User: The target is a bacterial RelE-family toxin, and the binder is a nanobody.

Target sequence: MNMKVVYSEVVESFIQKINSNDSGRLARTKEFFESYGFQIGPKYIKKIRESLWELRTGKIRLFLYIKGNIAFGVHILYKKSQKLPKKDIKLAVKRSETI

Starting design: QVQLQESGGGLVQAGGSLRLSCAASGRTSSILNMGWYRQAPGKEREFVATIRVDGSTKYADSVKGRFTISRDNAKNTVYLQMNSLKPEDTAVYYCAALLFGRDTSRTLTESNAQYWGQGTQVTVSS

The two are predicted to dock like this:
């Protein structure tokens, strides 16, 4: 199942600032999701709410708004705790409103 | 930053076909829309075709039914298949791109394109 991930400029800017090990791991996980879609399993991809998902790789959490086979990366963060902060979920929802 | 490189232009007789390619390189993960514009000598640059990341397309009336835009997301490449070419299709063809900003509802226009290729010449002789 083929997906296409598109990063917002905000997400792209974050990725440019992180270390190469983390950005490399994210790139590989993104490619894994693009090739296999949701079959990659809940270790890597988890539903947050309607159309909004979290792609997970190491400490990085990437919020994807998924419409058809297109996944729009709208927000990204380093996870500091077991649960995603409510503020980051709200921000991802707000950024997804124009998709 | 994104670089766009067109290829596939050339000289062709009226009624013939050409296929243009536009390869995107650099930070291509943010590209939302790509399209083609053309400029004939002494004329303003005009819209030809656009394609969104979801595959939806739009065409100028002058090329509908003759030109087909397509997109290979894996290669970050957009194609323009040009059939039934006419002398009035003679122009420099430019590839343009619009990135995913905060407002994804925007459609690619000449004024909002963020990146342009250098162009490829298409010449249709009778």
């Amino acid at each position: 199942m083929n997906m296409k991930v598109v990063y917002s400029e905000v997400v792209e800017s974050f990725i440019q600032k992180i270390n190469s090990n983390d950005s490399g791991r994210l790139a590989r996980t993104k490619e894994f999701f693009e090739s296999y879609g949701f079959q990659i399993g809940p270790k890597y991809i988890k539903k947050i709410r309607e159309s909004l998902w979290e792609l997970r790789t190491g400490k990085i959490r990437l919020f994807l708004y998924i419409k058809g086979n297109i996944a729009f990366g709208v927000h990204i963060l380093y996870k500091k705790s077991q649960k995603l902060p409510k503020k980051d979920i709200k921000l991802a929802v707000k950024r997804s409103e124009t998709i | 930053q994104v670089q766009l490189q067109e290829s596939g232009g050339g000289l062709v007789q009226a009624g013939g076909s050409l296929r243009l390619s536009c390869a995107a390189s650099g930070r291509t993960s943010s590209i939302l829309n790509m399209g083609w514009y053309r400029q004939a000598p002494g004329k303003e640059r005009e819209f030809v075709a656009t394609i969104r990341v979801d595959g939806s397309t739009k065409y100028a009336d002058s090329v509908k039914g003759r030109f087909t835009i397509s997109r290979d997301n894996a290669k970050n490449t957009v194609y323009l298949q040009m059939n039934s070419l006419k002398p009035e299709d003679t122009a420099v063809y430019y590839c343009a791109a619009l990135l995913f900003g905060r407002d994804t509802s925007r459609t690619l226009t000449e004024s909002n394109a963020q990146y342009w290729g250098q162009g490829t010449q298409v010449t249709v002789s009778s």

How does this design sit on the toxin?

Reply: All structures and binding effects here are computed, not measured. Numbering runs sequentially along each chain, without an antibody scheme.

The nanobody gathers around the target strand from Lys4 to Tyr7 and the helix that follows. In CDR1, Ser29 and Ser30 hydrogen-bond to the backbone of target Tyr7, while Arg27 forms a salt bridge with target Glu12. CDR2's Val53 rests against target Val6, Ile70 and Phe72, and framework Asn73 meets target Lys4. In CDR3, Phe100 lies against target Val6, Tyr7, Ser8, Phe72 and Ile99 and shares a backbone hydrogen bond with target Glu9, which the binder's Leu99 and Gln114 also touch.

User: Claim: the mutant with leucine in place of Ile31 and serine in place of Gly101 binds better than the starting design. Agree or disagree?

Reply: Agree, it is predicted to bind better. Position 31 in CDR1 only grazes target Val6, before and after, as position 101 in CDR3 does target Glu9. The binder's Arg102 gains contact with target Val10, perhaps through a shift of the loop. Neither substitution can be credited alone, and both carry forward.

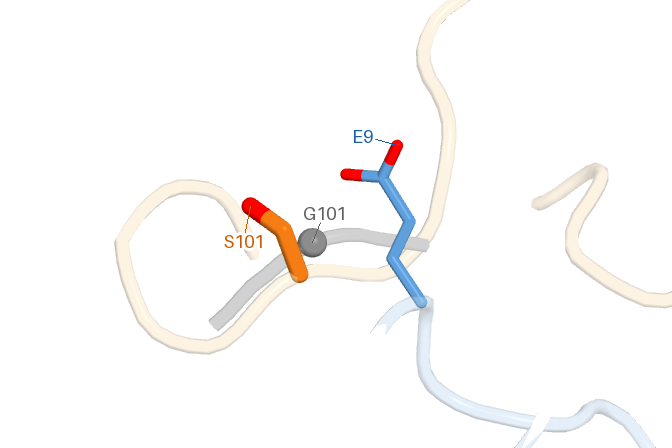
Serine in place of Gly101 beside target Glu9, with the old side chain gray, the new one orange and the target blue. Here and below, any dashes link polar atoms that lie close in one sampled model; the text follows the consensus of the predictions, so the two can differ.

User: Assuming a mutant with phenylalanine in place of Arg102 were built, would it beat the best design so far?

Reply: Most likely, yes, by a wide predicted margin. This CDR3 arginine touches target Val10 but sits near the like charge of target Arg95. Phenylalanine fits against both, plus target Ser8 and Val74, so it plausibly trades repulsion for nonpolar packing. The binder's Arg106 also settles against target Thr98, hydrogen-bonding to its side chain and backbone. Phe102 is kept.

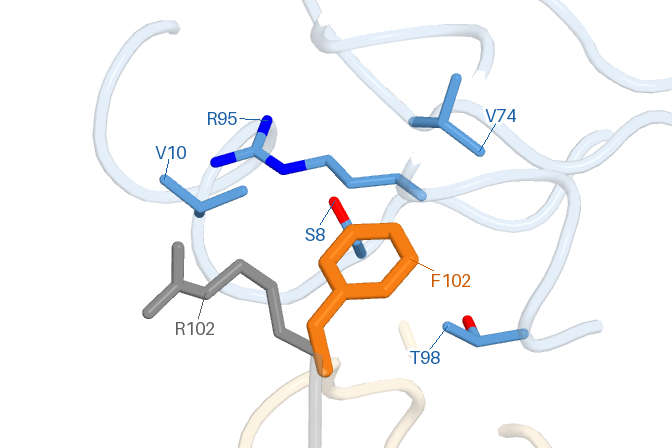
Phenylalanine in place of Arg102, with target Ser8, Val10, Val74, Arg95 and Thr98.

User: Does a mutant with glutamine in place of Ser30 bind less well than that design?

Reply: Yes, less well, as modelled. This CDR1 position gives up its hydrogen bond to target Tyr7 and leans on target Ser8, Glu9 and Glu12. The longer side chain may crowd CDR3, since Leu99 loses its contact with target Glu9 and Phe100 its backbone bond there. Ser30 stays.

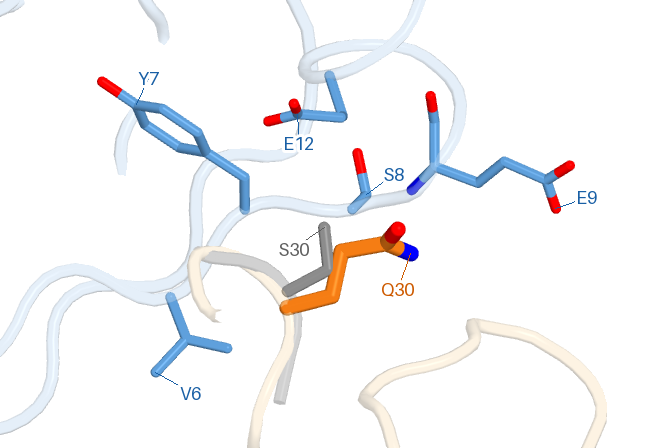
Glutamine in place of Ser30, with target Tyr7, Ser8, Glu9 and Glu12.

User: With phenylalanine in place of Ser29, would you call the result a stronger or weaker binder?

Reply: Far weaker, by prediction. This CDR1 serine lies against target Tyr7, pairs with its backbone and, in the best design so far, hydrogen-bonds to target Glu12. The mutant has no reliable pose, so it is only an inference that a ring is too bulky here. Serine remains.

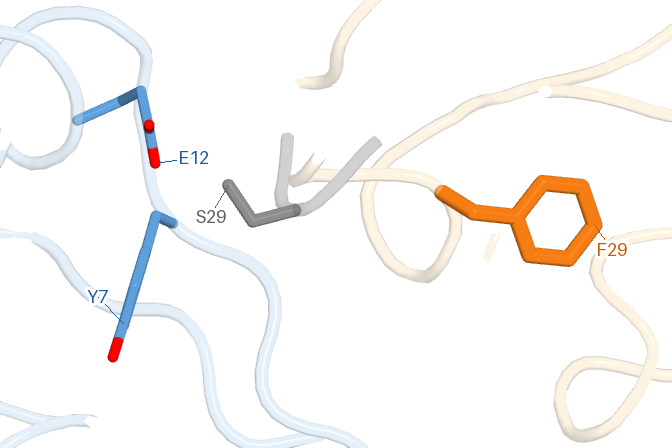
Phenylalanine in place of Ser29, laid onto the earlier design's pose beside target Tyr7 and Glu12.

User: Suppose there is leucine in place of Phe100 and aspartate in place of Phe102. What happens to binding?

Reply: Predicted binding decreases sharply. CDR3 loses the rings that cover target Val6, Phe72 and Ile99 on one side and Val10 and Val74 on the other, and the mutant cannot be placed with confidence. Lost nonpolar packing is a likely cause, though each substitution's share is unknown. Neither is kept.

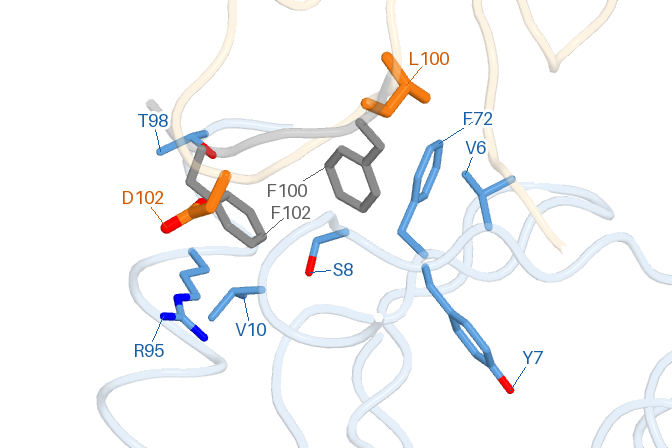
Leucine in place of Phe100 and aspartate in place of Phe102, laid onto the earlier design's pose near target Val6, Val10, Phe72 and Arg95.

User: Claim: lysine in place of Leu99 improves on the best design so far. Agree or disagree?

Reply: Disagree; predicted binding is about equal. Lysine keeps this CDR3 position's contact with target Glu9 and adds a salt bridge to target Glu12, while the binder's Ser30 moves its hydrogen bond from target Tyr7 to Glu12. The bridge may only repay the cost of taking water away from the charges. Leu99 stays.

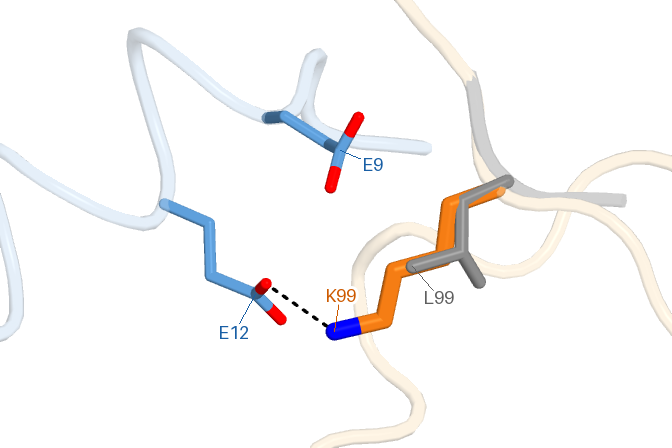
Lysine in place of Leu99, with target Glu9 and Glu12.

User: Would a mutant with histidine in place of Phe100 beat the best design so far?

Reply: Probably not; it is expected to fall far short. Phenylalanine occupies a largely hydrophobic patch around target Val6, Phe72 and Ile99. Histidine's smaller, more polar ring presumably suits it poorly, though there is no dependable pose to confirm that. Phe100 remains.

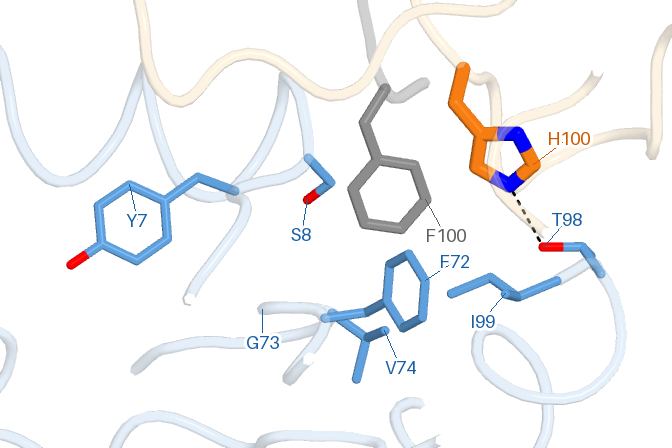
Histidine in place of Phe100, with target Tyr7, Ser8, Phe72 and Ile99.

User: Does the nanobody bind less well with valine in place of Ser29?

Reply: Yes, far less well in the prediction, and its placement is uncertain. Valine lacks serine's hydroxyl for bonding to target Glu12, and its branching could hinder the backbone pairing with target Tyr7. Together with the phenylalanine result, this suggests a need for something small and polar. Ser29 stays.

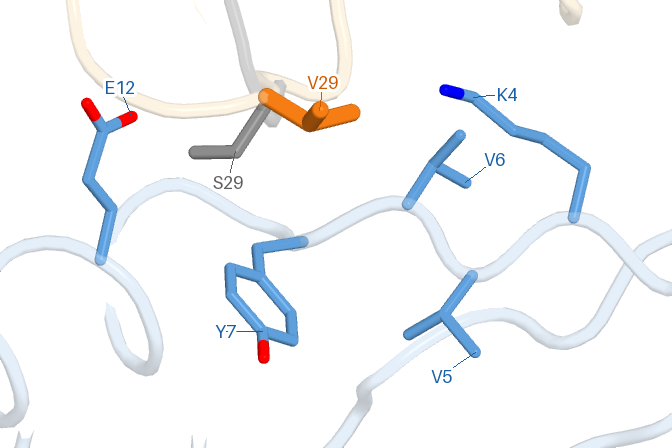
Valine in place of Ser29, with target Lys4 through Tyr7 and Glu12.

User: With alanine in place of Ser30 and isoleucine in place of Val53, is the binder stronger or weaker?

Reply: Neither; computed binding is comparable to before. Alanine loses the hydrogen bond to target Tyr7 and only brushes the strand. In CDR2, isoleucine still meets target Ile70 and Phe72 and also reaches Lys4 and Val6. A loss and a gain may cancel, or both may be minor. Neither substitution carries forward.

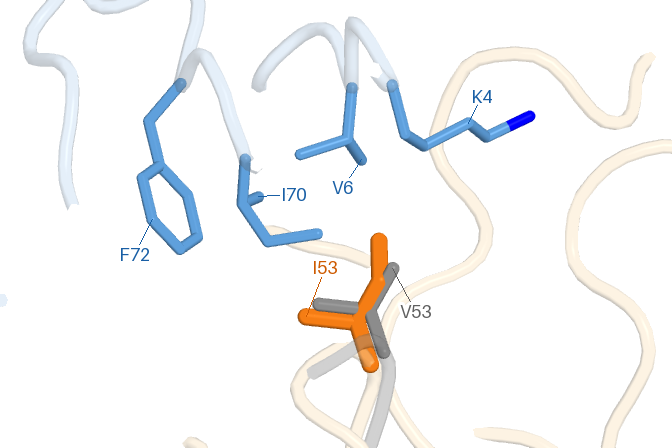
Isoleucine in place of Val53, with target Lys4, Val6, Ile70 and Phe72.

User: What happens to binding with arginine in place of Leu99 and tyrosine in place of Arg106?

Reply: Modelled binding decreases greatly. Arg99 adds salt bridges to target Glu9 and Glu12, but further along CDR3, Tyr106 gives up arginine's hold on target Thr98 and finds no lasting contact. That loss may outweigh the bridges, though this pair cannot establish it. Both are dropped.

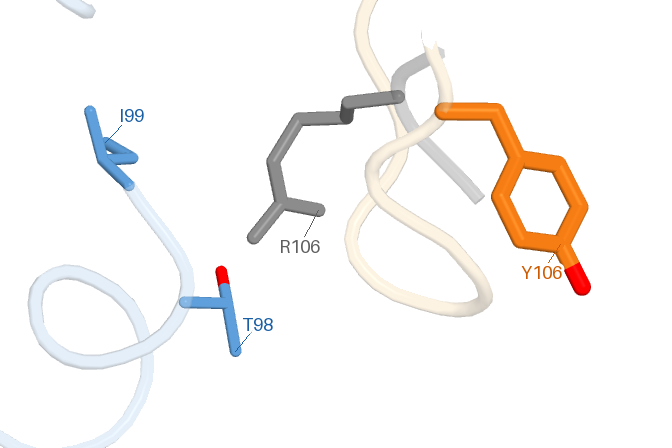
Tyrosine in place of Arg106, with target Thr98 and Ile99.

User: Claim: asparagine in place of Leu31 gives a better binder than the best design so far. Agree or disagree?

Reply: Disagree; it is predicted to bind much worse, and no trustworthy pose emerges. Leu31 hardly touches target Val6, so the contacts do not explain this. A hydrophobic residue such as leucine or isoleucine may support the shape of CDR1. Leu31 is retained.

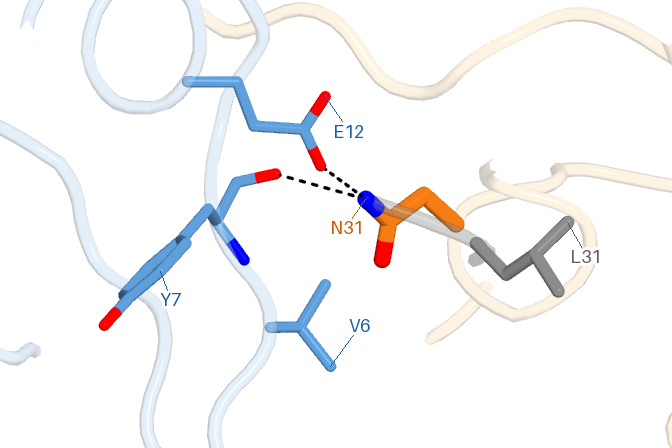
Asparagine in place of Leu31, with target Val6, Tyr7 and Glu12.

User: Assuming a mutant had lysine in place of Ser101 and methionine in place of Phe102, would it beat the best design so far?

Reply: Probably not; the prediction puts it far behind. Ser101 by now rests against target Glu9, and lysine adds a salt bridge to that contact. Methionine keeps target Ser8 and Arg95 but loses Val10 and Val74. The missing nonpolar packing is a plausible cause, though lysine could contribute. Neither is adopted.

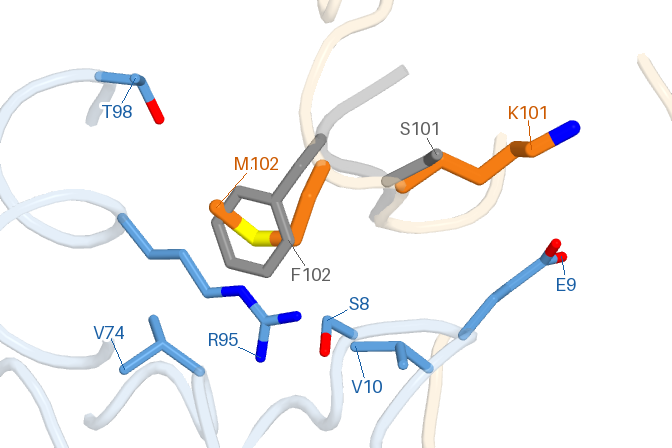
Lysine in place of Ser101 and methionine in place of Phe102, with target Ser8, Glu9, Val10, Val74 and Arg95.

User: Does a mutant with only tyrosine in place of Arg106 bind less well?

Reply: Yes, it is expected to bind far less well. Its pose is unresolved, but a rigid tyrosine probably cannot reproduce arginine's hydrogen bonds to the side chain and backbone of target Thr98. This substitution alone could account for the earlier drop alongside Arg99. Arg106 stays.

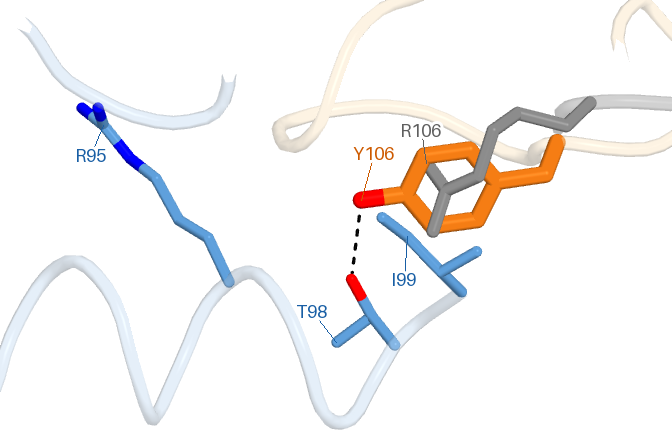
Tyrosine in place of Arg106, with target Arg95, Thr98 and Ile99.

User: With tyrosine in place of Phe100 and threonine in place of Ser101, would you call the binder stronger or weaker?

Reply: Much weaker, as computed. Both new residues keep their predecessors' contacts, and the binder's Val53 merely slips off target Phe72, so the contacts explain little. Burying tyrosine's hydroxyl could be costly, or threonine's branch could strain CDR3. Both are set aside.

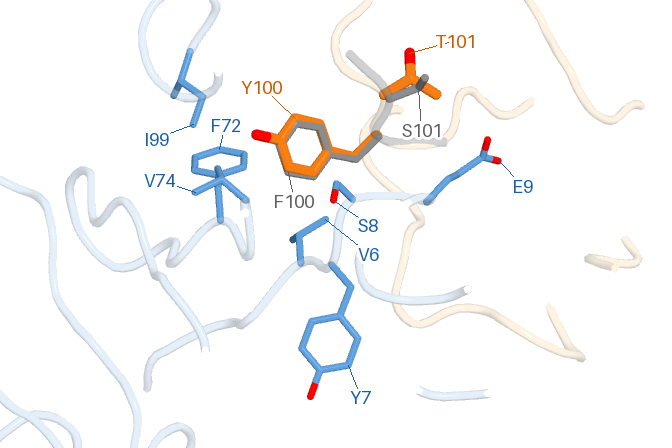
Tyrosine in place of Phe100 and threonine in place of Ser101, with target Val6, Tyr7, Glu9, Phe72 and Ile99.

User: Suppose the only substitution is aspartate in place of Phe102. What happens to binding?

Reply: Predicted binding falls steeply. Aspartate forms a salt bridge with target Arg95 but leaves target Ser8, Val10 and Val74, and the binder's Arg106 loses its bond to the backbone of target Thr98. Complementing the charge apparently matters less than covering the nonpolar surface. Phe102 remains.

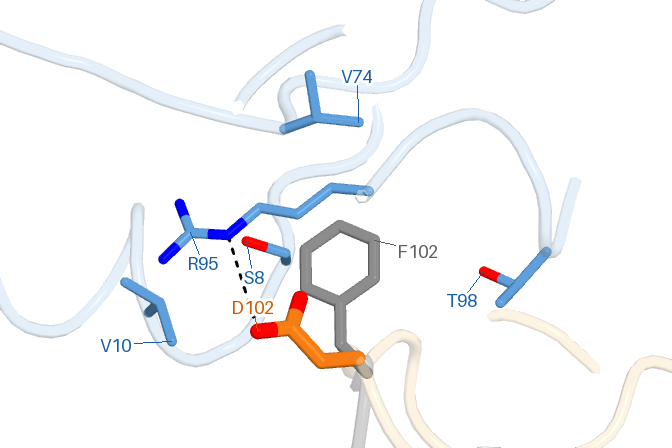
Aspartate in place of Phe102, with target Ser8, Val10, Val74, Arg95 and Thr98.

User: Claim: arginine in place of Phe100 outdoes the best design so far. Agree or disagree?

Reply: Disagree; modelled binding is far worse. With no convincing pose, the new contacts are unknown, but a charge among target Val6, Phe72 and Ile99 would likely be costly. That fits the histidine result. Phe100 is kept.

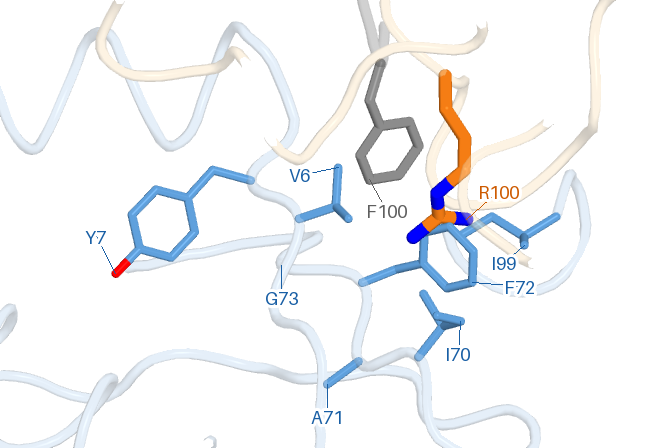
Arginine in place of Phe100, laid onto the earlier design's pose near target Val6, Tyr7, Phe72 and Ile99.

User: Would tyrosine in place of Phe102 beat the best design so far?

Reply: Probably not; it is predicted to trail by a long way. Tyrosine still touches target Arg95 but loses Ser8, Val10 and Val74, and the binder's Ser101 comes off target Glu9. The added hydroxyl may keep the ring from settling against the valines. Phe102 stays.

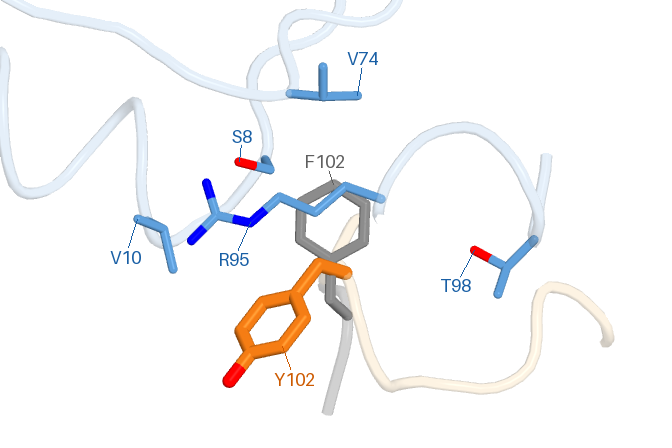
Tyrosine in place of Phe102, with target Ser8, Val10, Val74 and Arg95.

User: Which design is best overall?

Reply: The one with leucine in place of Ile31, serine in place of Gly101 and phenylalanine in place of Arg102. It is predicted to bind far better than the start, with a confidently modelled interface.

Final design: QVQLQESGGGLVQAGGSLRLSCAASGRTSSLLNMGWYRQAPGKEREFVATIRVDGSTKYADSVKGRFTISRDNAKNTVYLQMNSLKPEDTAVYYCAALLFSFDTSRTLTESNAQYWGQGTQVTVSS

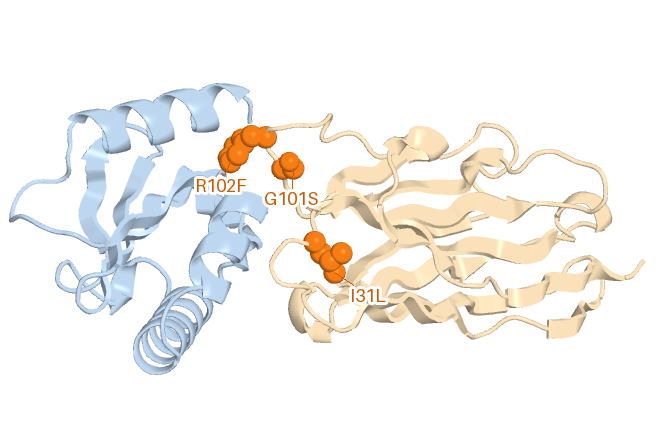
The whole final complex, with the target pale blue, the binder pale orange and the side chains that differ from the start as orange spheres.

User: What does this target want from a binder?

Reply: The predictions favor phenylalanine at binder positions 100 and 102, the first against target Val6, Phe72 and Ile99, the second against target Val10, Val74 and Arg95. They also favor arginine at 106 to hydrogen-bond with target Thr98, a small, polar serine at 29 where the backbone pairs with target Tyr7, and a hydrophobic residue at 31.

There is some latitude: lysine at 99, or alanine at 30 together with isoleucine at 53, leaves predicted binding about level. Serine at 101 belongs to the best design, but its own effect is never isolated.

The predictions argue against polar or charged replacements for either phenylalanine, even tyrosine at 102, and against bulk or branching at 29, glutamine at 30, asparagine at 31 and tyrosine at 106. No mutant that adds a salt bridge comes out ahead, so they favor preserving close nonpolar packing and the hydrogen bonds from positions 29 and 106 over pairing more charges.